# Reading an antibody interface on a nucleotidyltransferase, swap by swap

The target is a nucleotidyltransferase from Synechococcales, possibly just one domain of it. Its chosen surface poses a mixed chemical problem. Greasy and aromatic residues (Phe71, Tyr74, Leu75, Val78) sit among many acids (Asp70, Asp72, Glu76, Asp79, Glu82, Asp90, Glu95), with Lys69 as a nearby positive charge. A binder has to cover the greasy part while giving the acids suitable partners.

The binder is an antibody Fv with a heavy chain (HC) and a light chain (LC), each numbered sequentially from its first residue. Structures and outcomes alike are computed, not measured: each effect comes from comparing how a structure prediction model rates the interfaces. Each trial is judged against the reference, the best design so far, and a swap is carried forward only if its trial ranks better.

Target sequence: MPGSSLIPAAGVAPVAHRSDVLDRLTTDASTLRGMGLARCAVFGSFARDQAIHPESDVDLLVSFQPGRKDFDAYLELVDHLETILARRVDLVTTEGLSRHLAASVLAEALDVALGA

Starting binder: VH: QVQLQESGPGLVKPSETLSLTCTVSGGYGSNVVDSWVRQPPGKGLEWIGYIFPDGTTDYNPSLKSRLTISVDMSKSQFSLTLSSATAADTAVYYCARSNDLSSLVGFEYWGQGTLVTVSS VL: DIVMTQSPLSLPVTPGEPASISCRSSQSLQKGGGRDYLAWYLQKPGQSPQLLIYLVSNRFSGVPDRFSGSGSGTDFTLKISRVEAEDVGVYYCMQLLRTPFTFGQGTRLEIK

In silico complex, binder last:
Amino acid sequence: MPGSSLIPAAGVAPVAHRSDVLDRLTTDASTLRGMGLARCAVFGSFARDQAIHPESDVDLLVSFQPGRKDFDAYLELVDHLETILARRVDLVTTEGLSRHLAASVLAEALDVALGA
Amino acid sequence: QVQLQESGPGLVKPSETLSLTCTVSGGYGSNVVDSWVRQPPGKGLEWIGYIFPDGTTDYNPSLKSRLTISVDMSKSQFSLTLSSATAADTAVYYCARSNDLSSLVGFEYWGQGTLVTVSS
Amino acid sequence: DIVMTQSPLSLPVTPGEPASISCRSSQSLQKGGGRDYLAWYLQKPGQSPQLLIYLVSNRFSGVPDRFSGSGSGTDFTLKISRVEAEDVGVYYCMQLLRTPFTFGQGTRLEIK
């Protein structure tokens, strides 16, 4: 399991339910937008609010604002999201989503308002 | 399993363009990033640049003015051109992949490398 | 550019003995989440580099547990608890904090 330094700063519990993820992302919306994010949505087990285990990753579908995606921005975003959610994050970009999976992911995706 | 293979001419004349292609097998997952890295004989490793599948690139500033990296998703290939080659560009050239950037692992897959010699 | 400086550059070791390689960066490799973006690679004779350690201390899949990494900020260490003949090669640290990504000069580990 890569990146197992997901144990958060003291006082931040790992998200345990769909509402935890949505609430933290919504609270952080202005920071996420400032980091170049245009869209953020939850999918997978946290979107379904089912079969969540201590080792479950948070699956997020994202889009960057035009010109804001590069390697450094991507890593900074993953690092930040794992800090605020206190779990590993599987980050998928909209353009990186395979057409074979797109229908199922988009059907369950729960968008977070980023205040734009 | 992801496998990468470099291909291209092993000999390039000074002032001409060095061109290489990396063929990637094992498909595309989300969040891949592909890079070129080179190693002059007997020396260390130098990162050249990367490319995302959407064509977004970043280049080592030391090479940027002569460098183009491009991707052809339909062929599962990405390529390198380095114009105005000199003897200093003689090196083994590697392609490398980060197969899921969100895992924070970096570049875990490498091709076997191909020597390019710039000589008259 | 972030300069990565390794020491020693040459490391002869008796089989079965420990080895330690230092890597220093000219700037902190830490992002705001507290992680340091430092990796270690091994290049065995005639081979491509292979990933050993990422994010300072995480062993990549298939890497023996005799390899360990530690450090933070600007100072990092790779340790091999008991060197084996298959460990011969050149070890590189690499920063992945910011482009251009840069490697240390390499440490050549040899059996004496």

## Trial 1: HC p.Val33Leu

This swap in CDR-H1 ranks better than the starting design, so Leu33 joins the reference. Val33 packs against target Phe71, and Leu33 does the same. Leucine is the larger of the two, so it may simply offer more greasy surface to the aromatic ring. Nearby, HC Asn31 gives up its contacts with target Tyr74 and packs on target Val92 instead.

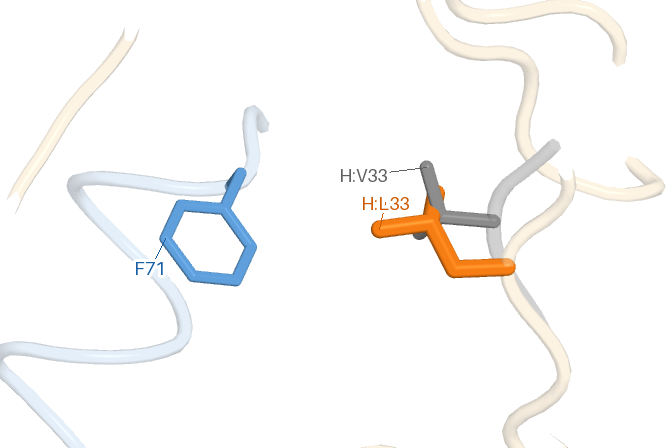
HC p.Val33Leu, with the old side chain in gray, the new one in orange and target Phe71 in blue. These views use one predicted model apiece and draw its polar contacts as dashes; some don't hold up in repeat predictions, and the text doesn't count them.

## Trial 2: HC p.Leu104Thr with LC p.Leu97Glu

Together these swaps are predicted to be harmful, and the reference stays as it was. In CDR-H3, Leu104 packs on target Val78, while Thr104 has no steady target contact. In CDR-L3, Leu97 only grazes the target, and Glu97 keeps just a slight touch on target Asp72. The loss of a greasy contact at HC 104 probably hurts, but the binder's pose also shifts and the pair cannot be separated.

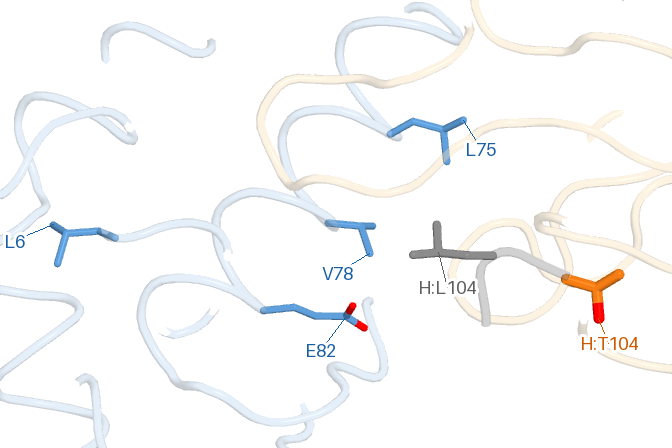
HC p.Leu104Thr, shown with target Leu6, Leu75, Val78 and Glu82.

## Trial 3: HC p.Tyr28Ser

Losing this CDR-H1 tyrosine is predicted to be neutral, and the reference is unchanged. Tyr28 makes no steady contact with the target, and Ser28 comes only marginally near target Ser98 and His100. With so little at stake in either version, a flat result is unsurprising. Some contacts do rearrange elsewhere: HC Asn31 regains target Tyr74, while LC Tyr37 loses its hydrogen bond to target Asp79.

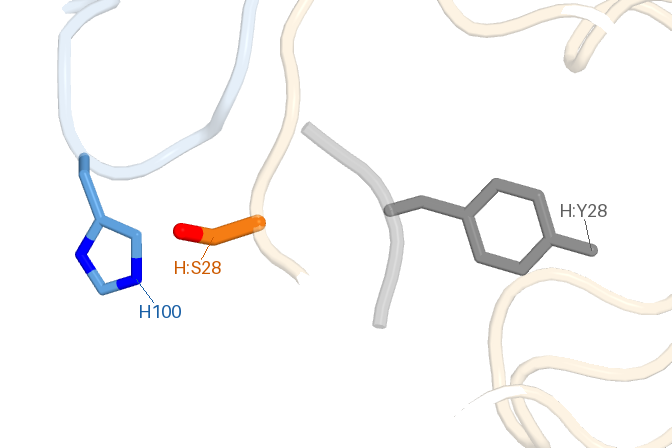
HC p.Tyr28Ser, with the old binder laid onto the new pose and target His100 drawn.

## Trial 4: HC p.Phe52Leu with LC p.Thr99Phe

Predicted binding is far weaker with this pair, so neither swap is kept. Phe52, in CDR-H2, packs across target Lys69, Asp70 and Phe71; Leu52 keeps only Lys69. On the light chain, residue 99 holds its backbone hydrogen bond to target Asp72 in both versions. The contacts therefore point towards the lost aromatic surface at HC 52, although the light-chain swap was never tested alone.

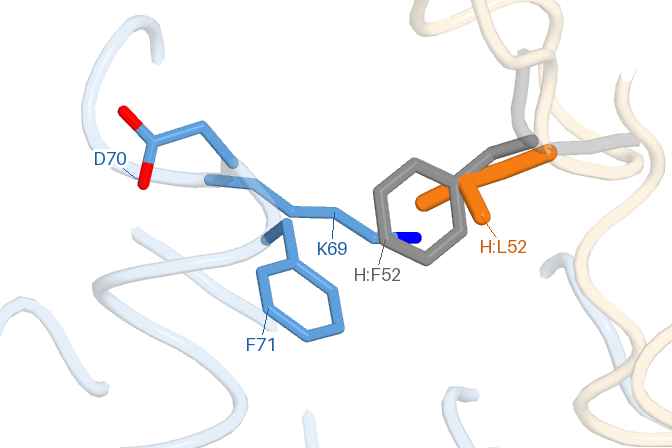
HC p.Phe52Leu, shown with target Lys69, Asp70 and Phe71.

## Trial 5: HC p.Asn31Asp with HC p.Ser98Asn

The two heavy-chain swaps rank about the same as the reference, which stands. Asn31 hydrogen-bonds to target Asp90 and to the backbone of target Leu91. Asp31 turns to target Thr93, bonding to both its side chain and its backbone, and forms a salt bridge with target Lys69. But HC Asp54 loses its own salt bridge with that lysine, so the gain in charge pairing may be only an exchange. Residue 98 has no steady target contact before or after.

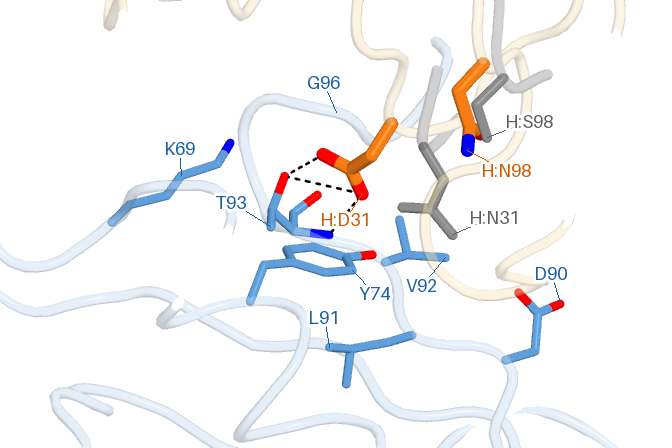
HC p.Asn31Asp and p.Ser98Asn, shown with target Lys69, Tyr74, Asp90, Leu91, Val92, Thr93 and Gly96.

## Trial 6: HC p.Ser102Ile with LC p.Asn58Gln

This pair ranks far worse, and the reference holds. Ser102, in CDR-H3, hydrogen-bonds to target Asp90 and packs on Asp90 and Leu91. Ile102 finds more greasy company, in target Tyr74, Val78 and Leu91, but its side chain cannot hydrogen-bond, which may leave the acid poorly served. LC residue 58 shows no steady contact in either version, so suspicion falls on HC 102, without proof.

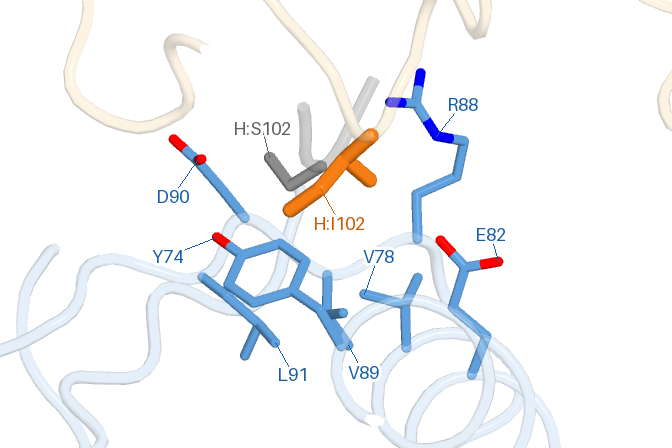
HC p.Ser102Ile, shown with target Tyr74, Val78, Glu82, Arg88, Val89, Asp90 and Leu91.

## Trial 7: LC p.Gly33Ala with LC p.Leu55Val

Both light-chain swaps together are predicted to be harmless, but they bring no gain and are not carried forward. At position 33 in CDR-L1, the backbone hydrogen bond to target Asp79 survives the change from glycine to alanine. Alanine's small, nonpolar side chain adds no polar partner for that acid. Residue 55 lacks a steady contact either way.

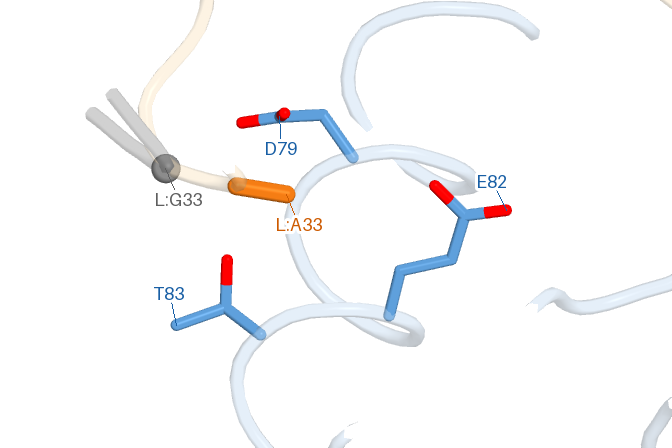
LC p.Gly33Ala, shown with target Asp79, Glu82 and Thr83.

## Trial 8: HC p.Asn31Asp with HC p.Ser103Arg

Here too the result is about level with the reference, which does not change. Asp31 again bonds to target Thr93 and pairs with target Lys69, and again HC Asp54 loses that lysine. Arg103, in CDR-H3, makes no steady target contact, just like the serine it replaces: a charge that meets no partner has little to offer.

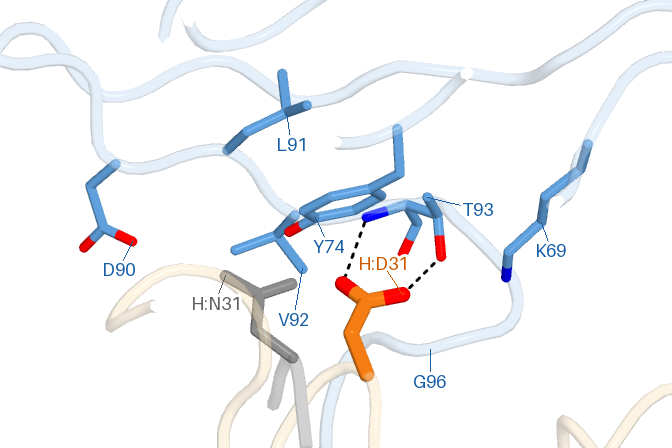
HC p.Asn31Asp, shown with target Lys69, Tyr74, Asp90, Leu91, Val92, Thr93 and Gly96.

## Trial 9: HC p.Thr56Ile with LC p.Gly33Ser

Predicted binding is stronger with this pair, and both swaps enter the reference. Thr56, in CDR-H2, scarcely meets target Lys69, whereas Ile56 packs on it. Ser33 keeps the backbone hydrogen bond to target Asp79 and adds one from its side chain, something alanine could not do. Either change could plausibly help; the trial does not say which one does.

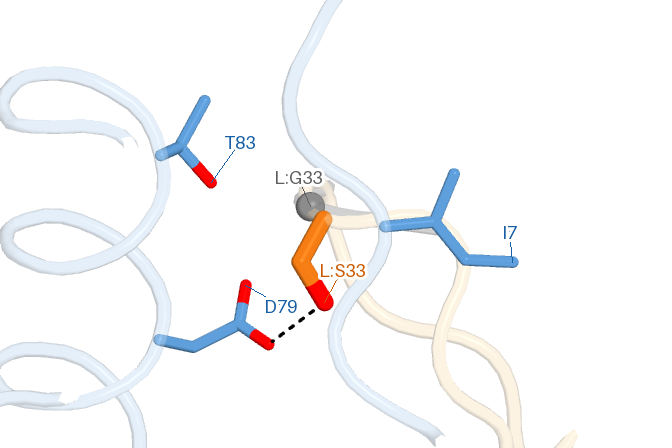
LC p.Gly33Ser, shown with target Ile7, Asp79 and Thr83.

## Trial 10: HC p.Asn31Asp with LC p.Phe101Tyr

The combination is predicted to be beneficial, so Asp31 and Tyr101 are both carried forward. Asp31 once more bonds to target Thr93, but this time HC Asp54 keeps its salt bridge with target Lys69. In CDR-L3, Tyr101 retains the packing of Phe101 on target Phe71 and adds a hydrogen bond to target Asp72. That extra polar contact may contribute, though the two swaps remain entangled.

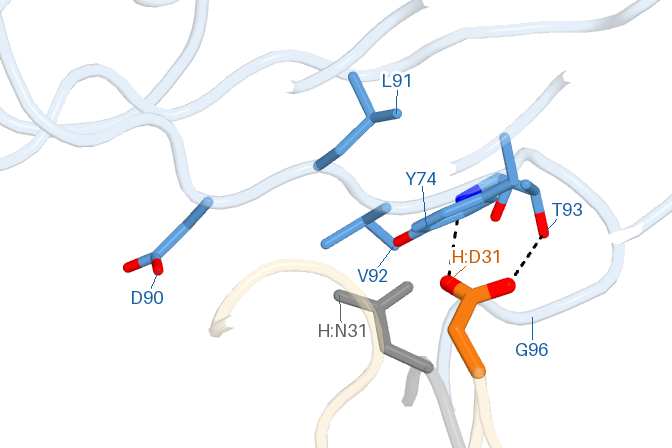
HC p.Asn31Asp, shown with target Tyr74, Asp90, Leu91, Val92, Thr93 and Gly96.

## Trial 11: LC p.Ser33Gly with LC p.Arg35Lys

With these two CDR-L1 swaps the design is predicted to bind worse, and the reference stays. Gly33 loses the side-chain hydrogen bond to target Asp79. Arg35 forms salt bridges with target Asp79 and Glu82, while Lys35 keeps only the one with Glu82. Both changes take polar contacts away from Asp79, a likely cost, but their shares cannot be told apart.

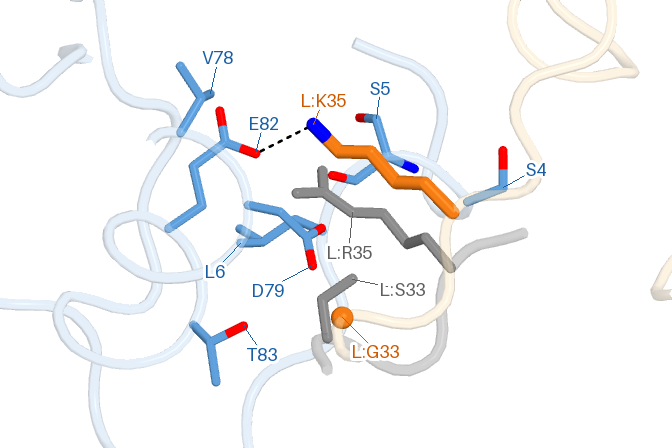
LC p.Arg35Lys and p.Ser33Gly, shown with target Ser4, Ser5, Leu6, Val78, Asp79, Glu82 and Thr83.

## Trial 12: LC p.Arg35Pro

On its own, this swap ranks far worse, leaving the reference in place. Pro35 packs on target Asp79 but loses both of arginine's salt bridges, as well as its packing on target Leu6. An uncharged side chain beside two acids is the likely problem.

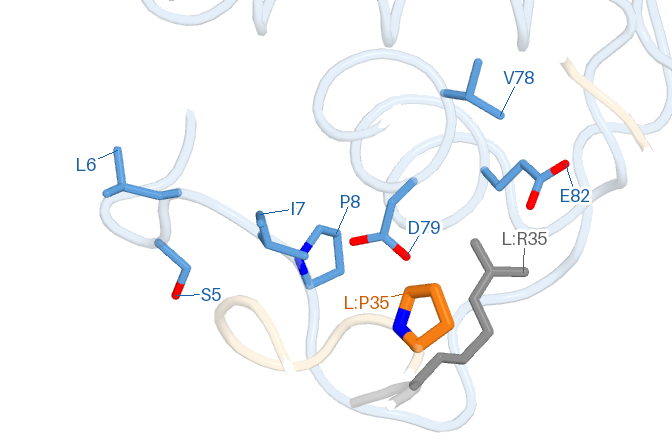
LC p.Arg35Pro, shown with target Ser5, Leu6, Ile7, Pro8, Val78, Asp79 and Glu82.

## Trial 13: LC p.Tyr37Glu

Also a single swap, this one is predicted to be deleterious and is not kept. Tyr37 hydrogen-bonds to target Asp79 and packs on it. Glu37 packs on target Leu75 instead, and LC Arg35 loses its salt bridge with Asp79. Adding a negative charge to an already acidic neighborhood probably explains the drop.

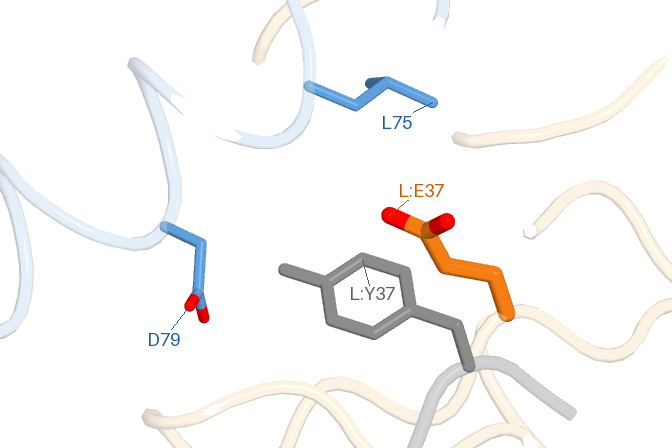
LC p.Tyr37Glu, shown with target Leu75 and Asp79.

## Trial 14: HC p.Ser30Glu with HC p.Asp54Glu

These two swaps rank on a par with the reference, which remains as it was. Glu30 makes only fleeting contact with target Val92, Gly96 and Leu101, little more than Ser30 does with Gly96. Glu54 preserves the salt bridge with target Lys69 and still lies close to the like charge of target Glu95. Since aspartate and glutamate carry the same charge, a small change is reasonable.

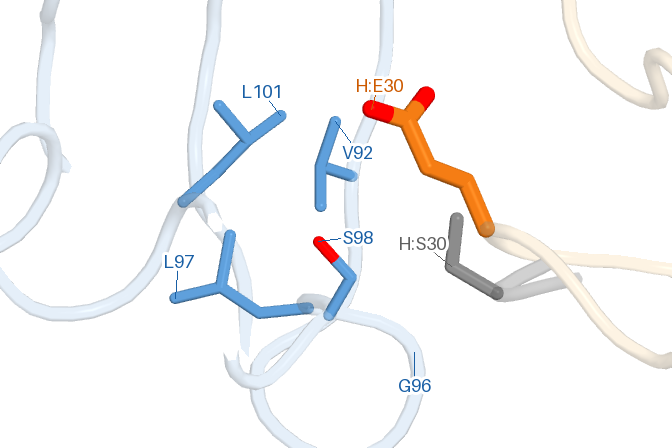
HC p.Ser30Glu, shown with target Val92, Gly96, Leu97, Ser98 and Leu101.

## What this target wants from a binder

The best design is the reference set in trial 10, which ranks far better than the start. It carries HC p.Asn31Asp, p.Val33Leu and p.Thr56Ile, with LC p.Gly33Ser and p.Phe101Tyr.

Best design: VH: QVQLQESGPGLVKPSETLSLTCTVSGGYGSDVLDSWVRQPPGKGLEWIGYIFPDGITDYNPSLKSRLTISVDMSKSQFSLTLSSATAADTAVYYCARSNDLSSLVGFEYWGQGTLVTVSS VL: DIVMTQSPLSLPVTPGEPASISCRSSQSLQKGSGRDYLAWYLQKPGQSPQLLIYLVSNRFSGVPDRFSGSGSGTDFTLKISRVEAEDVGVYYCMQLLRTPYTFGQGTRLEIK

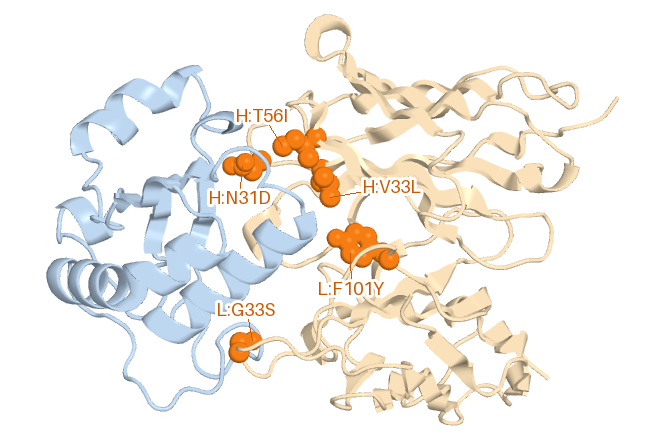
The whole complex, with the target in pale blue, the binder in pale orange and side chains that differ from the start as orange spheres.

Around target Phe71, the predictions favor greasy and aromatic side chains: leucine over valine at HC 33, and probably phenylalanine at HC 52. Tyrosine at LC 101 and isoleucine at HC 56 arrived in winning pairs, so their individual value is likely but unproven. HC 104 seems to prefer a nonpolar residue facing target Val78, again on paired evidence.

Around target Asp79 and Glu82, the clearest preference is for arginine at LC 35. Tyrosine suits LC 37 better than glutamate does, and a small residue fits LC 33, with serine apparently the best of those tried. At HC 102, small, polar serine looks safer than isoleucine beside target Asp90.

Aspartate at HC 31 is less certain: it was level in two pairings and part of a gain in a third. At HC 54, an acid facing target Lys69 is worth keeping, and either length appears acceptable.

The predictions advise against placing negative charge near Asp79, removing the positive charge at LC 35, or trimming aromatic surface near Phe71. They also suggest expecting little from positions without steady target contact, such as HC 28. Whether any of these designs truly binds is still unknown.